Engineer: The surface in question is on large ribosomal subunit protein mL53 from Debaryomycetaceae, where an 87-residue minibinder covers one face of a helix and the neighbouring strands and loops.

The target sequence: MITKYFTHAVVRFHPFTEGARPARIFLQRLPSSTKIDCKVVTKPTDKQEIKVTFKDKHVMSVDPTTMNFEDMTDYFNVHSRKLRIQDAIQD

The starting binder: SKDERIEEELFNLWSEGLDILKDALDNHLAGRPGLSVEEAVKIAKRIIKRGERIAKGQSKRAKRLARIEKKILKTLIAIVLALAAAH

The predicted pose of the binder on its target:
């Protein structure tokens, strides 16, 4: 996962659901430069979400119960690769 | 790298704490024999202390990971105790 361009991540997950492990793996991969807001949610109706804000203020989010970490990588890498190309052109 | 080994060790340690709490709660609610909720909570608290010691003196990233996983495990302890008390 290309995390260089992440500025903020919001991670909300139920500890006893299928979303817990993908969410914890995602948290492990975040660089020190990324601000993290992590909330353990408990009600069945509570939203589970991994939301990323990029350096250009673009926002993307996924449901950690519907994707494994590889799928999340592909999803977030779409915008990260775009920003990496823009960096390469500017210098 | 050393930092990756420490972070993997912390991840595996916290995973053990989560699994122990979940298994004890599931057995309690099902009436199955196994580790009691109270014993599982004691082990999870020891795991928190061990994770803090492993992270001490390590990178900012490892220390942040330990703080986040500690919060997760503490929240899970509170949930498990409340559910067990209601049963």
């Amino acid at each position: 996962m290309i995390t260089k361009y992440f500025t903020h991540a919001v991670v909300r997950f139920h500890p006893f659901t299928e979303g817990a492990r993908p969410a914890r793996i995602f948290l492990q991969r975040l660089p020190s430069s990324t601000k993290i807001d992590c909330k353990v949610v408990t009600k069945p109706t509570d939203k589970q979400e991994i939301k990323v804000t990029f350096k250009d203020k673009h926002v993307m989010s996924v449901d950690p119960t519907t994707m494994n970490f590889e799928d999340m990588t592909d999803y977030f890498n779409v915008h990260s690769r775009k920003l990496r190309i823009q960096d390469a052109i500017q210098d | 790298s050393k930092d990756e080994r420490i972070e993997e060790e912390l991840f595996n340690l916290w995973s053990e704490g989560l699994d122990i709490l979940k298994d004890a709660l599931d057995n309690h609610l099902a009436g199955r024999p196994g580790l009691s909720v109270e014993e599982a909570v004691k082990i999870a608290k020891r795991i928190i202390k061990r994770g803090e010691r492993i992270a001490k003196g390590q990178s900012k990233r490892a220390k942040r990971l330990a703080r986040i996983e500690k919060k997760i495990l503490k929240t899970l302890i509170a949930i498990v105790l409340a559910l067990a008390a209601a049963h």

How do they meet?

Analyst: All structures and outcomes here are computed predictions, not laboratory measurements. Binder helix 1 lies against the target helix bearing Arg24 and Gln28 and reaches Phe16 in a target loop. Binder helix 3 shares those partners and also covers Phe13, Ile36, Cys38 and Val40 on the target's strands.

Engineer: The first trial pairs S15W in helix 1 with I72M in helix 3. How does it compare with the start?

Analyst: It ranks worse. Binder Ser15 hydrogen-bonds to target Arg24, and binder Ile72 rests against target Phe13 and Val40. The mutant cannot be placed reliably, so its contacts are unknown. Crowding is plausible, but either mutation could be responsible.

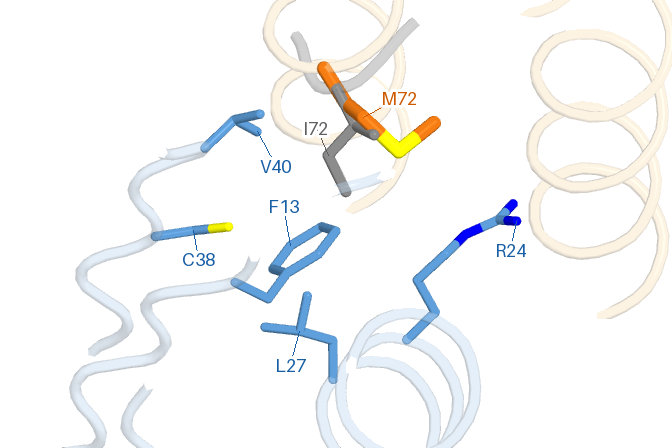
I72M beside target Phe13 and Val40, with the old side chain gray, the new one orange and target residues blue. In every panel, a dashed line is a polar contact in that particular model; some don't hold up in repeat predictions, and the text doesn't count them.

Engineer: What about I72Y alone?

Analyst: Predicted affinity is lower, and no dependable arrangement emerges. Isoleucine fills a nonpolar spot by target Phe13 and Val40, where a bulky ring with a polar hydroxyl probably fits poorly.

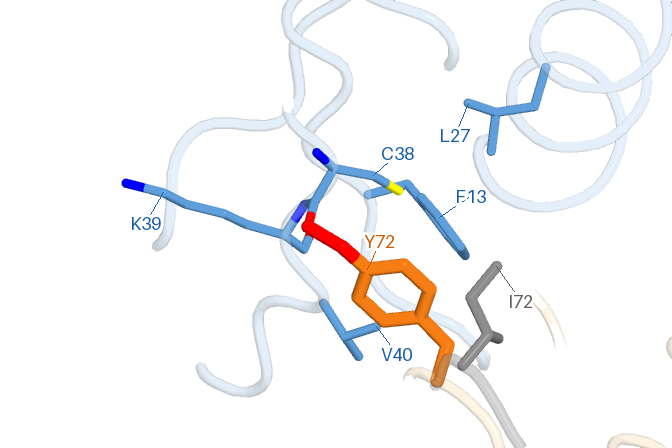
I72Y among target Phe13, Leu27, Cys38 and Val40.

Engineer: And S15T?

Analyst: It ranks about the same, so serine stays. Threonine keeps a hydroxyl and the hydrogen bond to target Arg24, and there seems to be room for its extra methyl group.

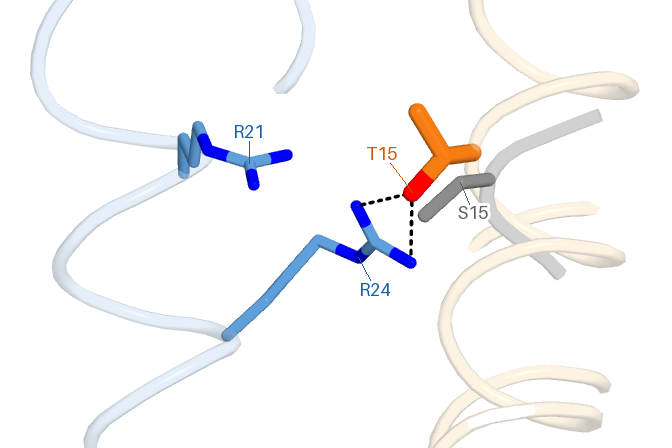
S15T near target Arg21 and Arg24.

Engineer: E69K reverses a charge in helix 3. What follows?

Analyst: It is predicted to destabilize the complex. Binder Glu69 forms a salt bridge with target Arg24. The mutant's placement is uncertain, but lysine would presumably turn that attraction into repulsion.

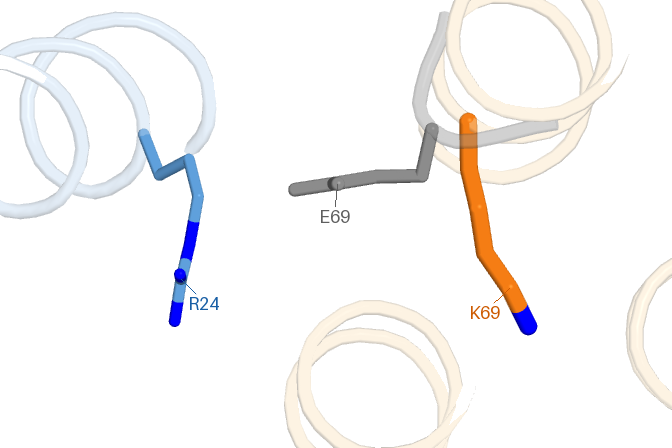
E69K beside target Arg24.

Engineer: How does E7L, early in helix 1, fare?

Analyst: It is a better predicted binder and becomes the running best. Both glutamate and leucine only graze target Gln28, so the contacts do not explain the gain.

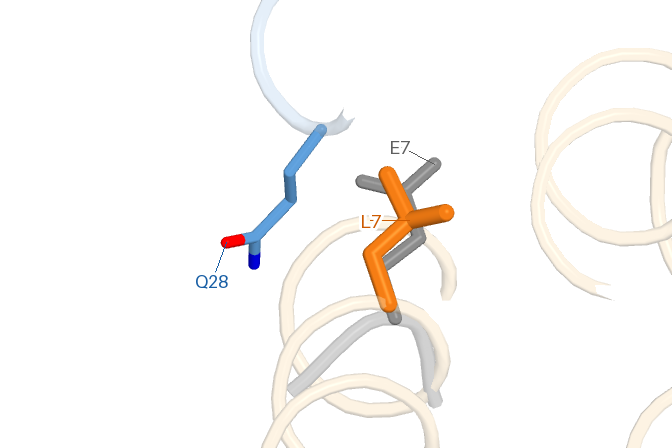
E7L near target Gln28.

Engineer: With binder Leu7 carried forward, what do K60R and E69L in helix 3 do?

Analyst: The pair ranks far worse, with no trustworthy placement. Binder Lys60 hardly reaches target Ser32, whereas a leucine replacing binder Glu69 cannot pair with the charge of target Arg24. Losing that salt bridge would fit E69K too, though this trial does not separate the mutations.

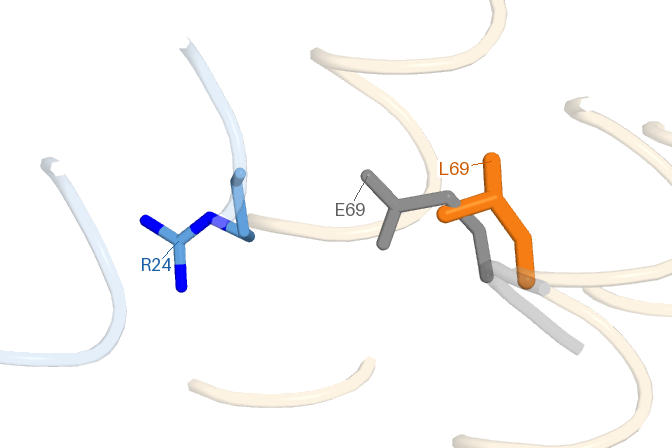
E69L beside target Arg24.

Engineer: What about R64I, in the same helix?

Analyst: It is predicted to bind worse. Binder Arg64 hydrogen-bonds to the target backbone at Pro31 and Thr34 and leans on target Ser32 and Ile36. Isoleucine, short and without a side-chain donor, keeps only Ser32. Elsewhere, binder Trp14 gains contact with target Arg24, but the Glu69 salt bridge goes, and binder Leu25 and Ile68 lose target Phe16 and Cys38, respectively.

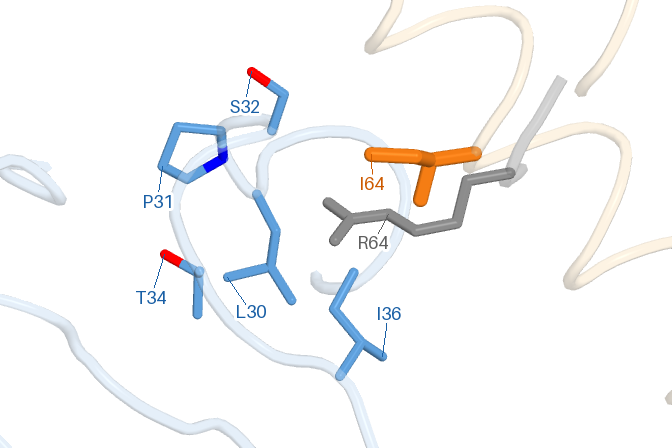
R64I alongside target Pro31, Ser32, Thr34 and Ile36.

Engineer: And S15P in helix 1?

Analyst: Predicted affinity is far lower, and the binder's position cannot be settled. Proline lacks the hydroxyl that bonds to target Arg24, as well as the backbone NH a helix relies on, so it may also distort helix 1.

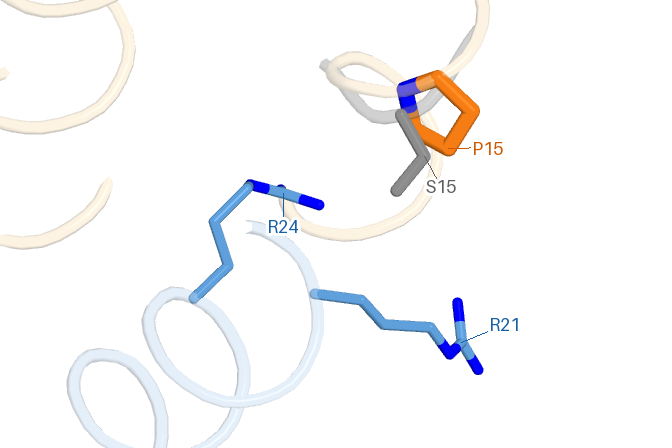
S15P near target Arg21 and Arg24.

Engineer: Next come W14F in helix 1 and I68L in helix 3. What is the result?

Analyst: This is a far better predicted binder, and both mutations join the running best. Either ring at binder position 14 just brushes target Arg24. Binder Leu68 keeps isoleucine's contacts with target Ile36 and Cys38 but drops Leu27. Meanwhile, binder Lys22 gains a hydrogen bond to the backbone of target Pro15, and binder Ile79 reaches target Pro15 and Phe16. The binder may sit better against that loop, but neither mutation can be credited alone.

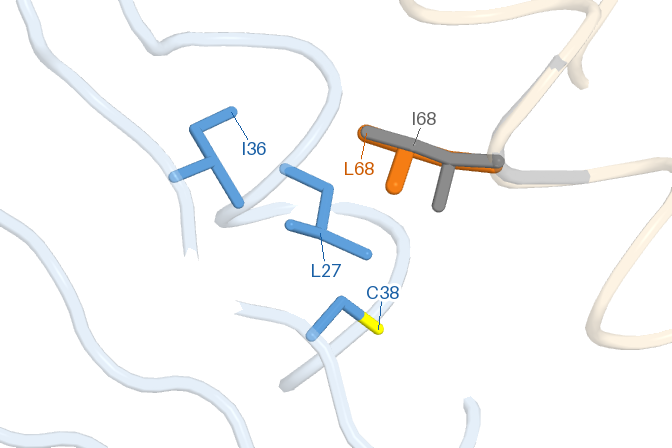
I68L among target Leu27, Ile36 and Cys38.

Engineer: What does F11E do in helix 1?

Analyst: It ranks worse. Binder Phe11 spreads across Arg21, Arg24, Ile25 and Gln28 of the target helix. Glutamate retains only the Gln28 contact and the backbone hydrogen bond to Arg24, and the new loop contacts of binder Lys22 and Ile79 vanish. Even near arginines, a negative charge apparently cannot replace the ring's broad surface.

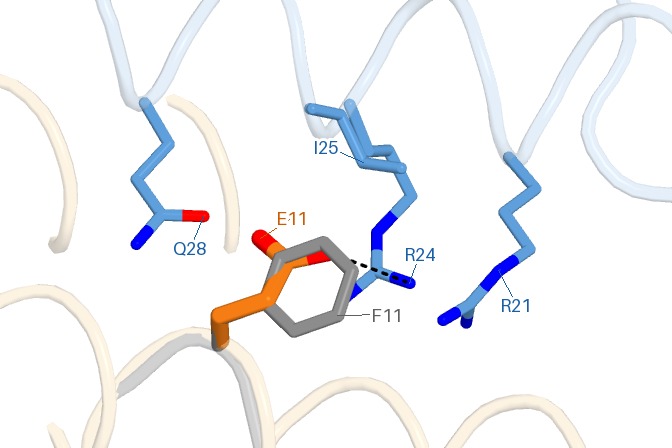
F11E facing target Arg21, Arg24, Ile25 and Gln28.

Engineer: How about K22G in helix 1 with K71A in helix 3?

Analyst: Together they are predicted to destabilize the complex greatly. Glycine loses binder Lys22's bond to the target Pro15 backbone and most of its contact with target Phe16. Alanine loses binder Lys71's bond to the target Cys38 backbone. Binder Ile79 also leaves Pro15 and Phe16, although binder Arg64 picks up target Ser32. Lost reach and glycine's flexibility could both contribute.

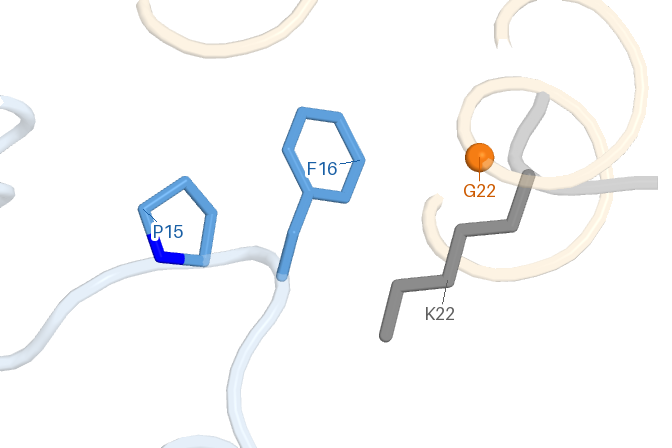
K22G beside target Pro15 and Phe16.

Engineer: And L68M with L76F, both in helix 3?

Analyst: That variant is a poorer predicted binder. Binder Met68 keeps target Ile36 but trades Cys38 for Leu27. Binder Phe76 meets target Pro15 and Phe16 as leucine does, yet binder Lys22 loses its hydrogen bond and binder Leu25 loses Phe16. The ring might hold the loop away from helix 1, though the methionine could matter too.

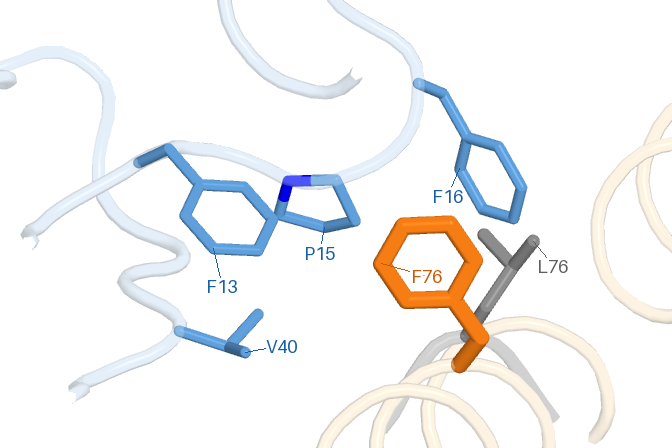
L76F among target Phe13, Pro15, Phe16 and Val40.

Engineer: What happens with K60Y and R64T?

Analyst: Predicted affinity is lower. Binder Tyr60 makes fuller contact with target Ser32 than lysine does. Binder Thr64, however, scarcely reaches target Ile36 and gives up arginine's bonds to the target backbone at Leu30, Pro31 and Thr34. Taken with R64I, this suggests that position needs a long hydrogen-bond donor.

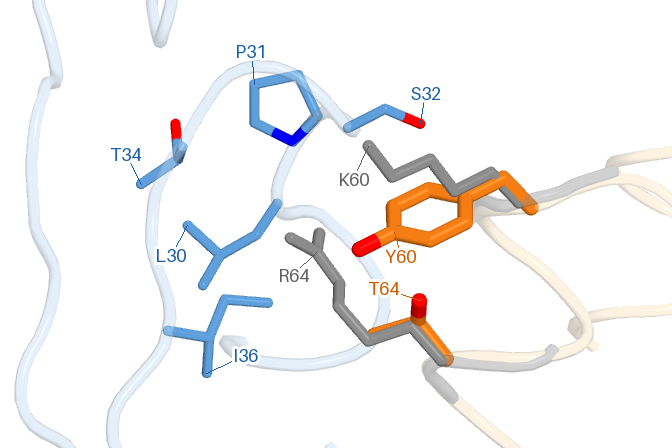
R64T and K60Y alongside target Leu30, Pro31, Ser32, Thr34 and Ile36.

Engineer: E8D shortens an acidic side chain in helix 1. Does it matter?

Analyst: The ranking is essentially unchanged, and the mutation is not kept. Aspartate hydrogen-bonds to target Gln28, which glutamate only skims. Such a bond may do little more than replace one with water.

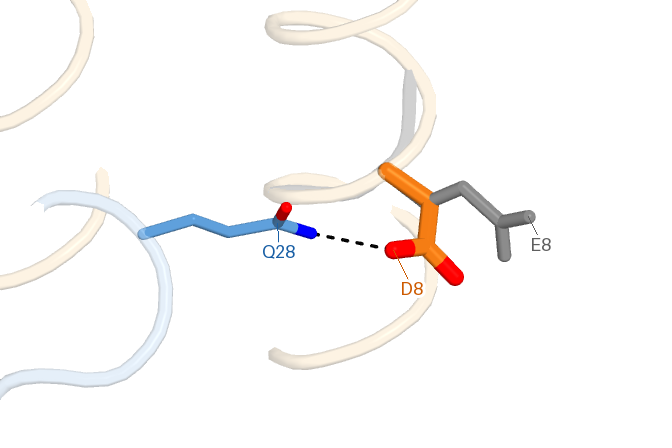
E8D near target Gln28.

Engineer: What about L65F in helix 3?

Analyst: It is predicted to bind about as well, so leucine stays. Phenylalanine adds target Leu27 to the existing Gln28 contact, and the backbone of binder Leu7 gains a bond to Gln28. The ring seems to be accommodated without any clear benefit.

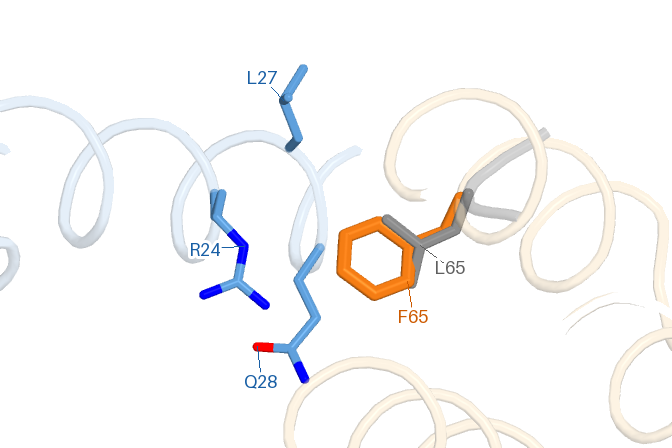
L65F facing target Arg24, Leu27 and Gln28.

Engineer: Further along that helix, how do K71I and T75L fare?

Analyst: They rank worse. Isoleucine cannot make binder Lys71's bond to the target Cys38 backbone and finds no lasting partner, while binder Leu75 touches target Val40 as threonine does. Binder Lys22 loses its hydrogen bond, and binder Ile79 loses target Pro15 and Phe16. The missing lysine is a plausible cause, but it is not isolated.

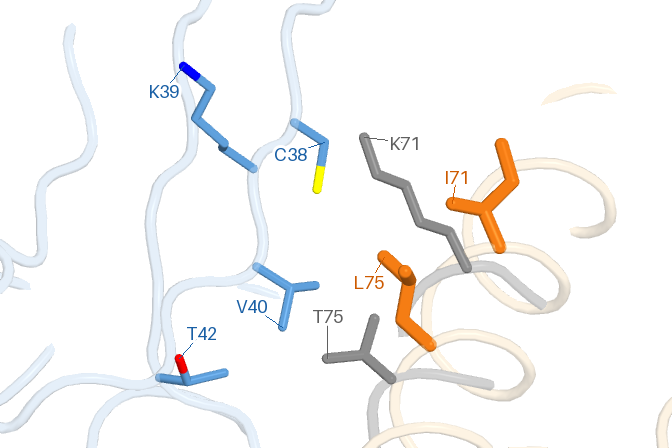
T75L and K71I beside target Cys38, Lys39, Val40 and Thr42.

Engineer: And L76A?

Analyst: Predicted affinity is higher, making this the running best. Alanine still touches target Pro15 and Phe16. Binder Leu21 now reaches Phe16 and binder Ile79 reaches target His14, although the Lys22 hydrogen bond and binder Leu25's contact with Phe16 are lost. A smaller side chain may let the loop settle more comfortably, which would also fit the poorer variant containing L76F.

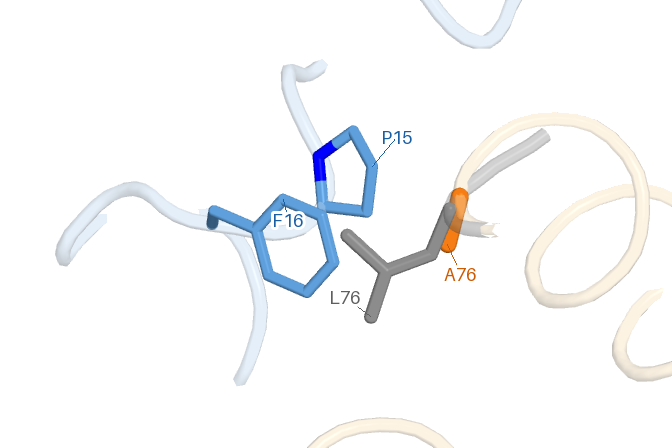
L76A beside target Pro15 and Phe16.

Engineer: On that background, what do I6V and E8D in helix 1 do?

Analyst: Predicted affinity stays about level, and neither is carried forward. Binder position 6 has no persistent target contact with either side chain, and binder Asp8 again bonds to target Gln28 without evident gain.

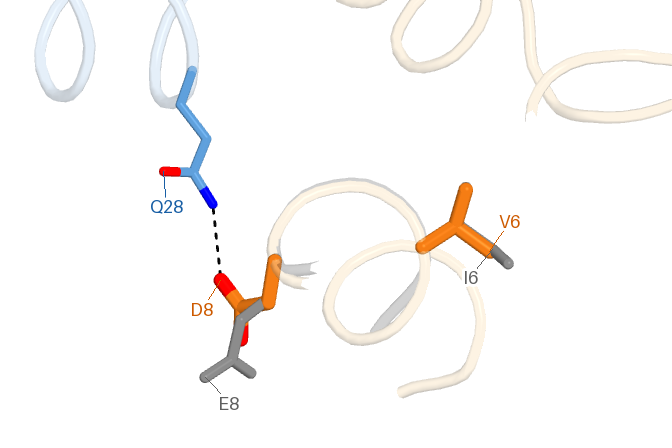
E8D and I6V with target Gln28.

Engineer: Which design is best overall?

Analyst: The one carrying E7L, W14F, I68L and L76A, which ranks far better than the start and has a confidently predicted interface.

Its sequence: SKDERILEELFNLFSEGLDILKDALDNHLAGRPGLSVEEAVKIAKRIIKRGERIAKGQSKRAKRLARLEKKILKTAIAIVLALAAAH

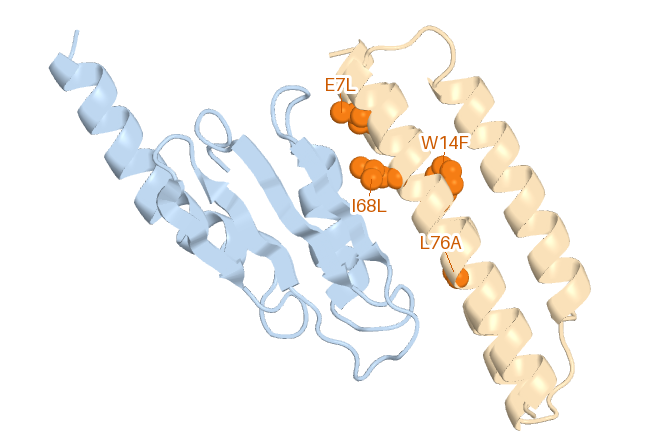
The whole final complex, with the target pale blue, the binder pale orange and side chains that differ from the start as orange spheres.

Engineer: So what does this target want from a binder?

Analyst: Against the target helix, the predictions favor a broad nonpolar side chain like binder Phe11, with a small hydroxyl residue at binder position 15 and an acid at 69 to engage target Arg24. They also favor long donors that reach the target backbone, most clearly binder Arg64. Binder Lys22 and Lys71 are supported only by paired mutations, and Arg61 only by its contacts.

Over the target strands, they favor aliphatic side chains such as binder Leu68 and Ile72. At the target's Phe16 loop, they favor a small binder Ala76 surrounded by Leu21, Ile79 and Val80. Binder Leu7 and Phe14 belong to the best design without an obvious contact role. The things to avoid in the binder are proline at 15, tyrosine at 72, glutamate at 11, a positive charge at 69 and short replacements for Arg64.